Researcher: The target is UPF0102 protein CLV25_10525 from Rikenellaceae: MNELGAKGEELAILYLRTNGFKVLFTNWRYGHKEVDIIAEKNNVLHFVEVKARSQFYLDEPKLAVVRKKQNNIIIAADAFMQQRNDGREASFDIVSIVFYKNHHELEFIENAFEPNF

The starting binder is an antibody Fv: VH: DVQLQESGPSLVKPSQTLSLTCSVTGDSITRGYWSWIRKFPGNRLEYMGYVKYSGDTKYNPSLKSRISITRDTSKNQYYLDLNSVTTEDTATYYCANLFKNYWGQGTLVTVSA VL: DIVLTQSPATLSVTPGNSVSLSCRASQSVDEFLHWYQQKSHESPRLLIKYAKILESGIPSRFSGSGSGTDFTLSINSVETEDFGMYFCQQGGGGPSTFGGGTKLEIK

Computed backbone of the complex, before any changes:
Amino acid sequence: MNELGAKGEELAILYLRTNGFKVLFTNWRYGHKEVDIIAEKNNVLHFVEVKARSQFYLDEPKLAVVRKKQNNIIIAADAFMQQRNDGREASFDIVSIVFYKNHHELEFIENAFEPNF
Amino acid sequence: DVQLQESGPSLVKPSQTLSLTCSVTGDSITRGYWSWIRKFPGNRLEYMGYVKYSGDTKYNPSLKSRISITRDTSKNQYYLDLNSVTTEDTATYYCANLFKNYWGQGTLVTVSA
Amino acid sequence: DIVLTQSPATLSVTPGNSVSLSCRASQSVDEFLHWYQQKSHESPRLLIKYAKILESGIPSRFSGSGSGTDFTLSINSVETEDFGMYFCQQGGGGPSTFGGGTKLEIK
């Protein structure tokens, strides 16, 4: 994980805590699959992907790469919940952060993607 | 202890509406995705659609004009309505939650004059 | 819709032998391919999820492999209780779809 990603995760954790989420785990792994942040709020489990970029590197990844990352999060979430016999609802969220010279912009997108059956 | 149980008529006449109930015990239908799936004679399976925790639905496009999936959270039940049935709708109907691997036992519905 | 083609349609096997069942998707479903067993008058039973992950309570003689478009369910040393229908199901794109099934029967 690069410096920008590490800073982004710190900001995302702060944002989530400030907004009433309880952060349960960070960088939780299932084999080679990873969930950046696992949090809870109002009896819902939130599996959060943090996307951090600088204003100078705003290139969007190809759709296939985005789809692969989202699929890995879904599989890891299933494993997390199964291991704990956790019946709560799952939400798959994105925290998008763009770093500028003197500030950052953070967008939180709840239910940004869903499992496909 | 999670159980899904289909109920409804076993015989429906052509042009009528097929209506089924899925009764859920041991988990709440206010969480997750709650589906209907049918199996035709000849062992072909078809995913029909779901109602999810928010109450929103998504239907197989092949059924979109005929299908309605609804719920009653106070009874912990969700429902299938399939309009204007023909003999081609004869199948075993299952309620299911695929993400959690919950399946009902299935109920055979025959569409016959 | 994503078409799942299962082969063979029928597979005859003597108990104790090993078999492989094929499922091919018309376009990539990544790892979102699941395997079910269904015996007469029963609901489908999930065996393998996400192509390779064995469902809890399923015997270890079952295994899955593949990604994208080509998937295999393997049964090492078939037991008499394994005879029945096997279906693959995809959740990787569009409406979920099922394969046409493979019937596993005693030789």

Where is the site?

Modeller: It spans a helical face including Ile74, Ile75 and Asp78, the loop around Glu89, and the tail from Glu114 to Phe117. Binder residues are marked heavy or light and numbered sequentially along each chain; all others are the target's. Structures and outcomes alike are computed, with no measurements behind them.

Researcher: What do heavy R31N and light E31D do?

Modeller: Predicted affinity decreases, so the starting design remains the parent. There, heavy Arg31 touches Glu89, while light Glu31 meets Ile75 and forms a salt bridge with Lys33. The variant cannot be placed reliably, leaving the cause unclear.

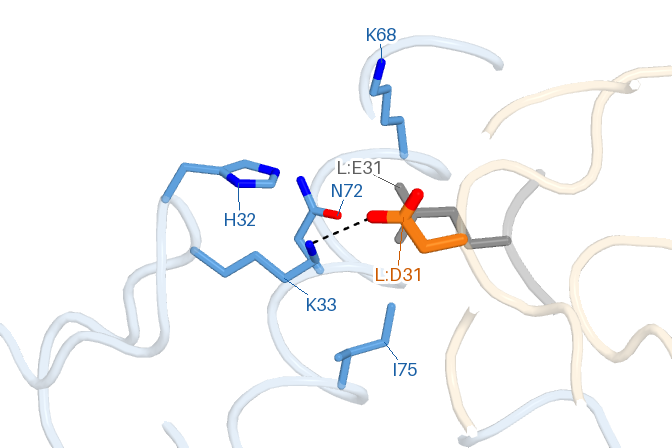
Light E31D near Lys33 and Ile75, with the old side chain gray, the new orange and target residues blue. The close-ups each come from a single predicted structure, whose polar contacts are dashed; the text goes by what most predictions agree on, which may be fewer bonds.

Researcher: And heavy K52D with heavy K100E?

Modeller: The modelled interaction gets much weaker. In the parent, heavy Lys52 pairs with Glu114 and heavy Lys100 hydrogen-bonds to the Gly87 backbone. The new contacts are uncertain, but this acidic region may repel the added carboxylates.

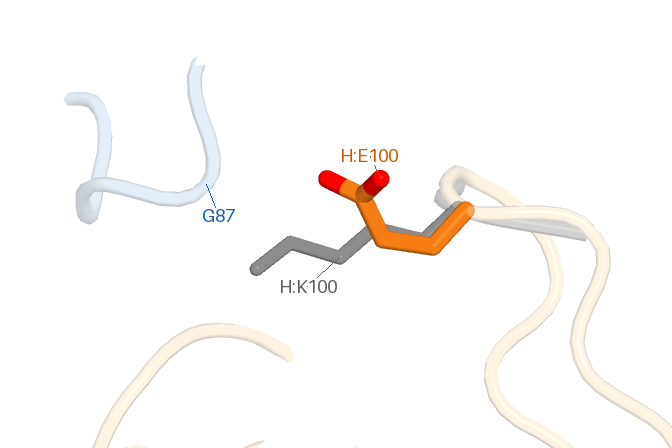
Heavy K100E beside Gly87, overlaid on the parent's pose.

Researcher: What about heavy Y53D, heavy L98I and light V29L?

Modeller: Predicted affinity decreases sharply. The parent's heavy Tyr53 lies against Glu89 and hydrogen-bonds to Asn111, heavy Leu98 meets Phe117, and light Val29 has no lasting contact. No dependable pose emerges, though aspartate beside Glu89 is a plausible liability.

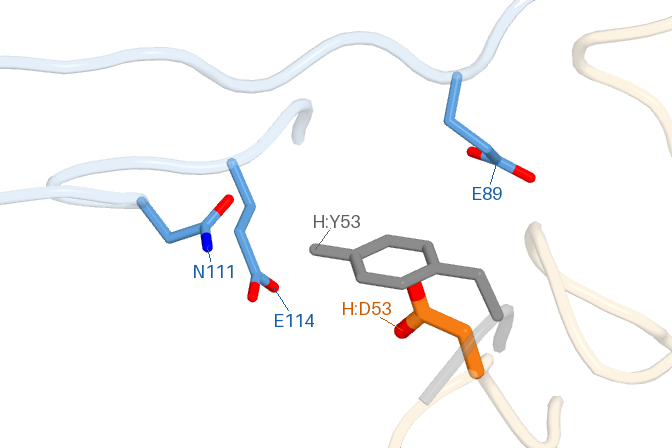
Heavy Y53D with Glu89, Asn111 and Glu114.

Researcher: Suppose the light chain takes E31D, G92A and G93I?

Modeller: This is expected to be a much stronger binder, and becomes the parent. Light Asp31 keeps the Lys33 salt bridge but leaves Ile75. Where the glycines only grazed the target, light Ala92 makes backbone hydrogen bonds to Asn71 and Asn116, and light Ile93 rests against Arg67. Replacing flexible glycines may steady the loop, although no substitution is isolated.

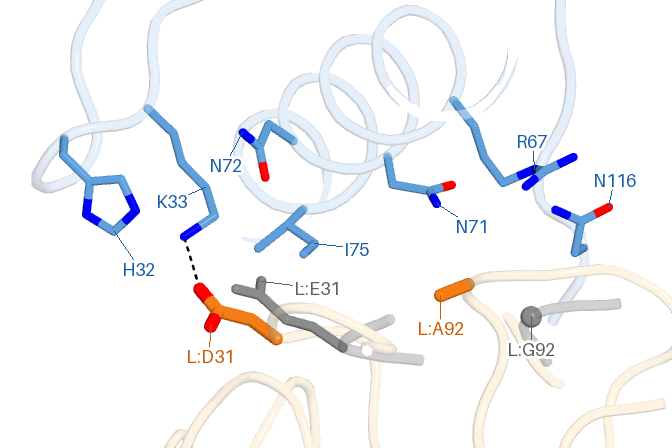
Light E31D and G92A with Lys33, Asn71 and Asn116.

Researcher: How does heavy R31N fare with light F32Y?

Modeller: Predicted affinity increases, and both carry forward. Heavy Asn31 extends the arginine's Glu89 contact to Gly87 and Arg88 and hydrogen-bonds to the Glu89 backbone, so a short amide may suit this loop. Light Tyr32 preserves the ring's packing against Asn71, Ile74 and Ile75. Heavy Lys52 also gains a salt bridge with Glu89.

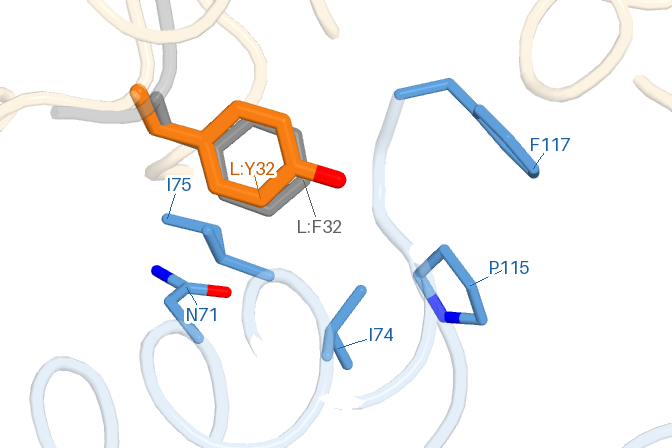
Light F32Y with Asn71, Ile74 and Ile75.

Researcher: And heavy N31R, light E55L and light I93G?

Modeller: The modelled interaction gets far weaker. The binder shifts, with heavy Arg31 trading the asparagine's loop contacts for salt bridges to Glu89 and Glu114. Light Gly93 loses Arg67, and light Leu55, at a previously unengaged position, only brushes Gln82. New salt bridges need not offset lost packing.

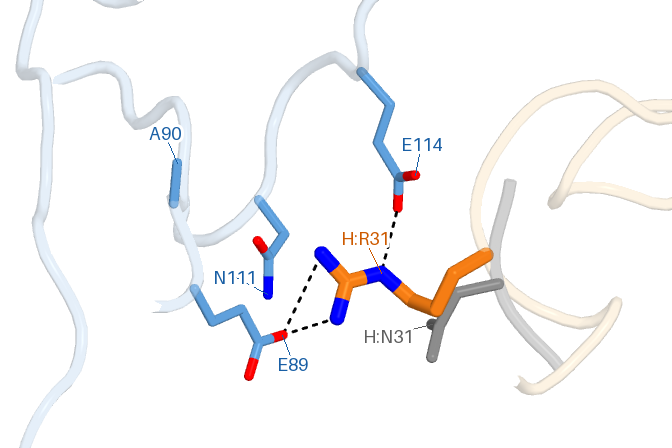
Heavy N31R near Glu89 and Glu114, with the parent overlaid on the variant's pose.

Researcher: What follows from heavy Y50F and heavy F99M?

Modeller: Predicted affinity is essentially unchanged, so the parent stays. Heavy Phe50 keeps Phe117 and adds Glu114. Heavy Met99 retains Phe117 but loses the ring's contacts with Ile74, Asp78 and Pro115. Preserving hydrophobic cover over Phe117 may explain the tolerance.

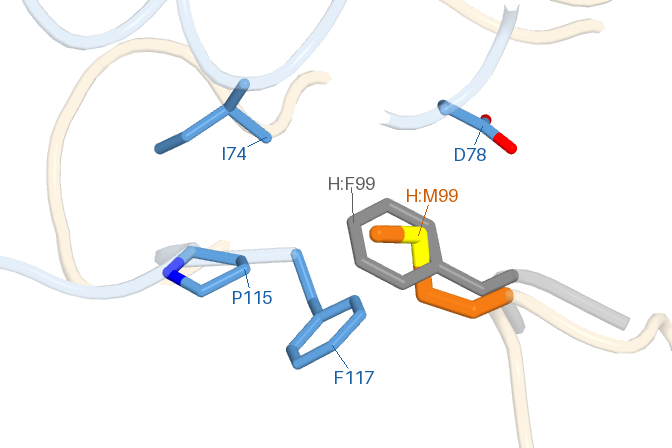
Heavy F99M among Ile74, Asp78, Pro115 and Phe117.

Researcher: Heavy G32A with light D31S?

Modeller: A much weaker binder is expected. The parent's heavy Gly32 backbone hydrogen-bonds to Glu89, and light Asp31 pairs with Lys33. The variant's placement is doubtful, but serine cannot form that salt bridge, and alanine might distort the backbone.

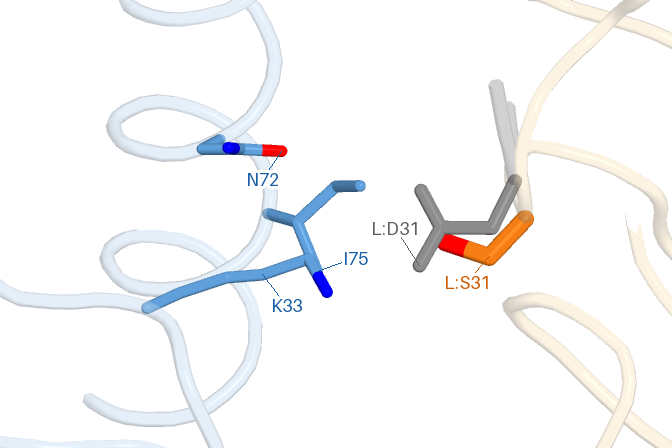
Light D31S with Lys33, Asn72 and Ile75.

Researcher: How about heavy F99K, light G91F and light I93V?

Modeller: Predicted affinity decreases steeply, and the geometry is unresolved. Lysine would bring charge into the largely nonpolar seat of heavy Phe99. Phenylalanine may crowd the spot where light Gly91 skims Asn71 and the tail, while valine shortens the side chain that met Arg67.

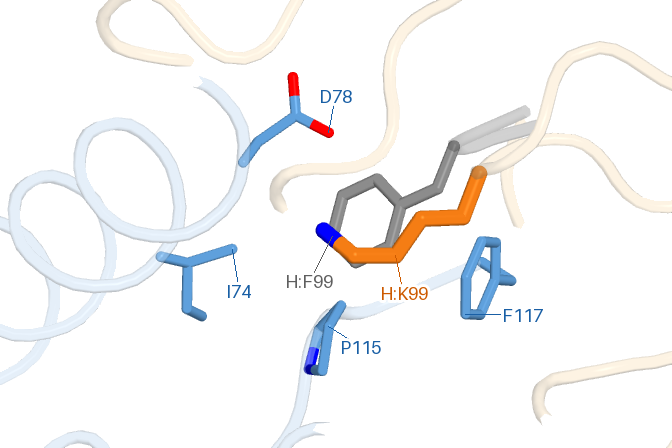
Heavy F99K among Ile74, Asp78, Pro115 and Phe117.

Researcher: And D30E, Q90Y and A92H in the light chain?

Modeller: The modelled interaction gets much weaker. Light residue 30 moves from Lys68 to a salt bridge with Lys33, and light Tyr90 loses a faint Phe117 contact. Light His92 meets Ile74 and Asp78, giving up the backbone bonds to Asn71 and Asn116. The added bulk may be what displaces the binder.

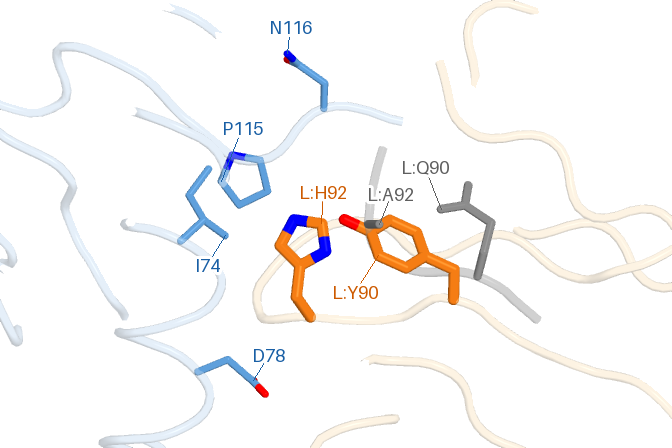
Light A92H and Q90Y near Ile74, Asp78 and Asn116, with the parent overlaid on the variant's pose.

Researcher: What do heavy Y50W and light Y32K give?

Modeller: A large decrease in predicted affinity, with no trustworthy pose. Tryptophan may be too big where heavy Tyr50 meets Phe117, and lysine may poorly replace the light Tyr32 ring against Ile74 and Ile75.

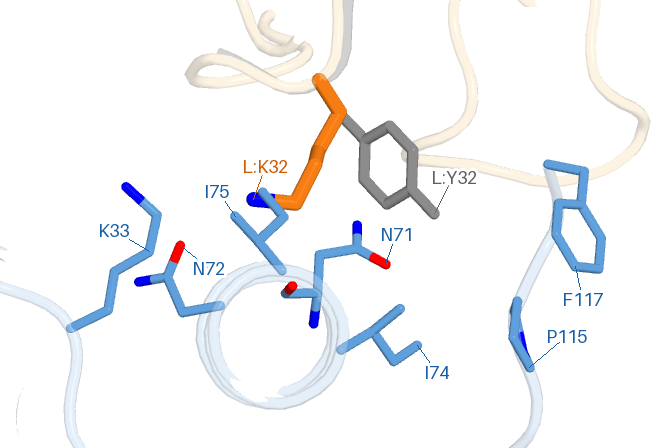
Light Y32K near Asn71, Ile74 and Ile75, overlaid on the parent's pose.

Researcher: Heavy Y33F with heavy L98M?

Modeller: This variant is expected to be a far weaker binder. Heavy Phe33 lacks the hydroxyl that bonded to Glu114, though it still touches that residue and Pro115. The binder repositions and both substituted residues lose Phe117, with heavy Met98 merely grazing Asn116. Either conservative substitution could be responsible.

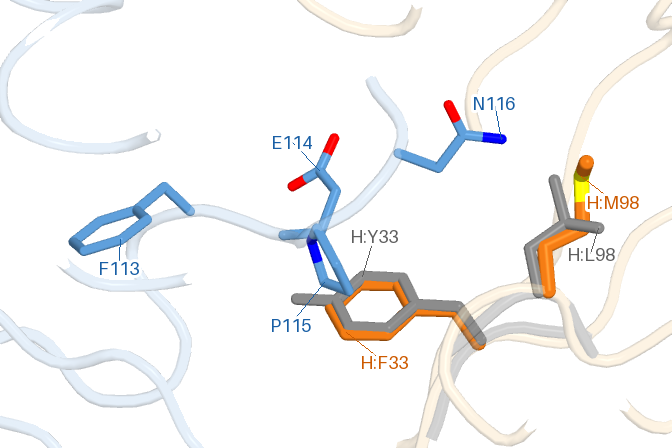
Heavy Y33F and L98M near Glu114, Pro115 and Asn116, with the parent overlaid on the variant's pose.

Researcher: What about heavy F99N and light D30M?

Modeller: Predicted affinity decreases greatly. The new contacts cannot be established, but asparagine probably covers Ile74, Pro115 and Phe117 less well than heavy Phe99. Methionine also removes the charge of light Asp30 beside Lys68.

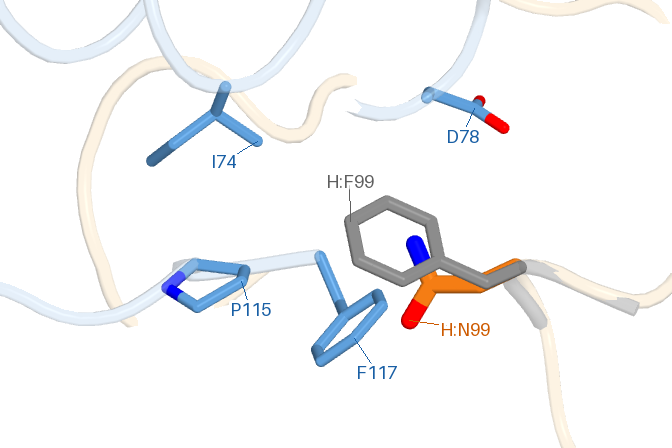
Heavy F99N near Ile74, Pro115 and Phe117, overlaid on the parent's pose.

Researcher: And heavy Y50V, heavy F99S and light Y50Q?

Modeller: The modelled interaction gets far weaker, and no arrangement is convincing. In the parent, both heavy-chain rings touch Phe117, while light Tyr50 covers Ile75 and hydrogen-bonds to Asp78. Losing so much aromatic surface is a likely cause.

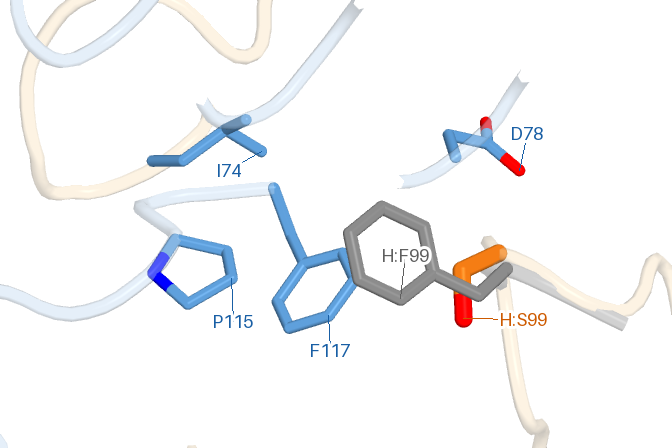
Heavy F99S near Ile74, Asp78 and Phe117, overlaid on the parent's pose.

Researcher: How do heavy I29K and light S96A fare?

Modeller: Predicted affinity increases, making this the parent. Heavy Lys29 skims Gly87 and Arg88, where isoleucine had no stable contact. Light Ala96 gives up serine's hydrogen bond to the Phe117 backbone and most of its packing. These contacts do not explain the gain, which may be indirect: heavy Lys100 now bonds to the Asp86 backbone and light Tyr32 reaches Phe117, although heavy Asn31 and heavy Gly32 lose their bonds to Glu89.

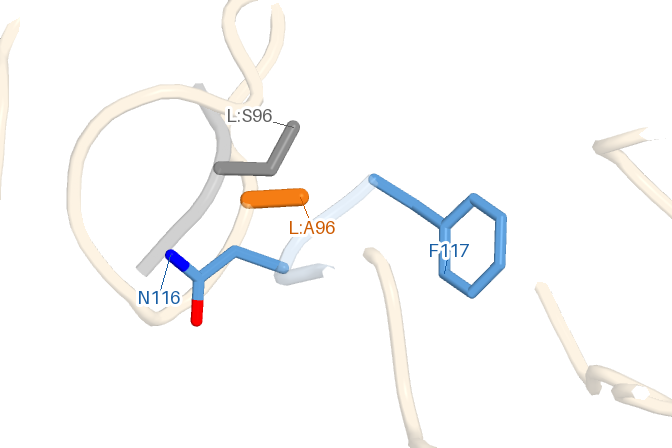
Light S96A with Asn116 and Phe117.

Researcher: Which design is best overall?

Modeller: That one, carrying heavy I29K and R31N with light E31D, F32Y, G92A, G93I and S96A. Its interface is confidently modelled, and it is expected to be a much stronger binder than the start: VH: DVQLQESGPSLVKPSQTLSLTCSVTGDSKTNGYWSWIRKFPGNRLEYMGYVKYSGDTKYNPSLKSRISITRDTSKNQYYLDLNSVTTEDTATYYCANLFKNYWGQGTLVTVSA VL: DIVLTQSPATLSVTPGNSVSLSCRASQSVDDYLHWYQQKSHESPRLLIKYAKILESGIPSRFSGSGSGTDFTLSINSVETEDFGMYFCQQGAIGPATFGGGTKLEIK

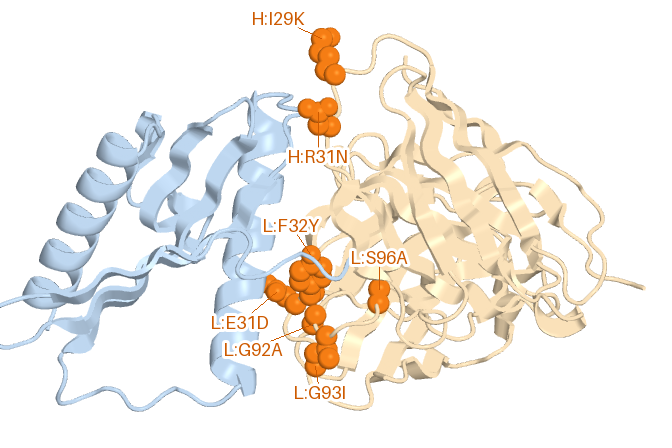
The final complex, with the target pale blue, the binder pale orange and substituted side chains as orange spheres.

Researcher: What does this target want from a binder?

Modeller: The predictions favor aromatic and hydrophobic side chains around Phe117, supplied by heavy Tyr33, Tyr50, Leu98 and Phe99, with heavy Y50F and F99M tolerated together. Along the helix, they favor rings at light 32 and 50, a small alanine at light 92 with its backbone bonded to Asn71 and Asn116, and light Ile93 against Arg67. The preferred polar partners are light Asp31 for Lys33, and heavy Asn31 and heavy Lys52 for Glu89.

They argue against acids at heavy 52, 53 and 100, polar or charged residues at heavy 99, bulk at light 90 to 92, and losing the light Tyr32 ring or heavy Tyr33 hydroxyl. Because the substitutions come in groups, each single-position preference remains an inference.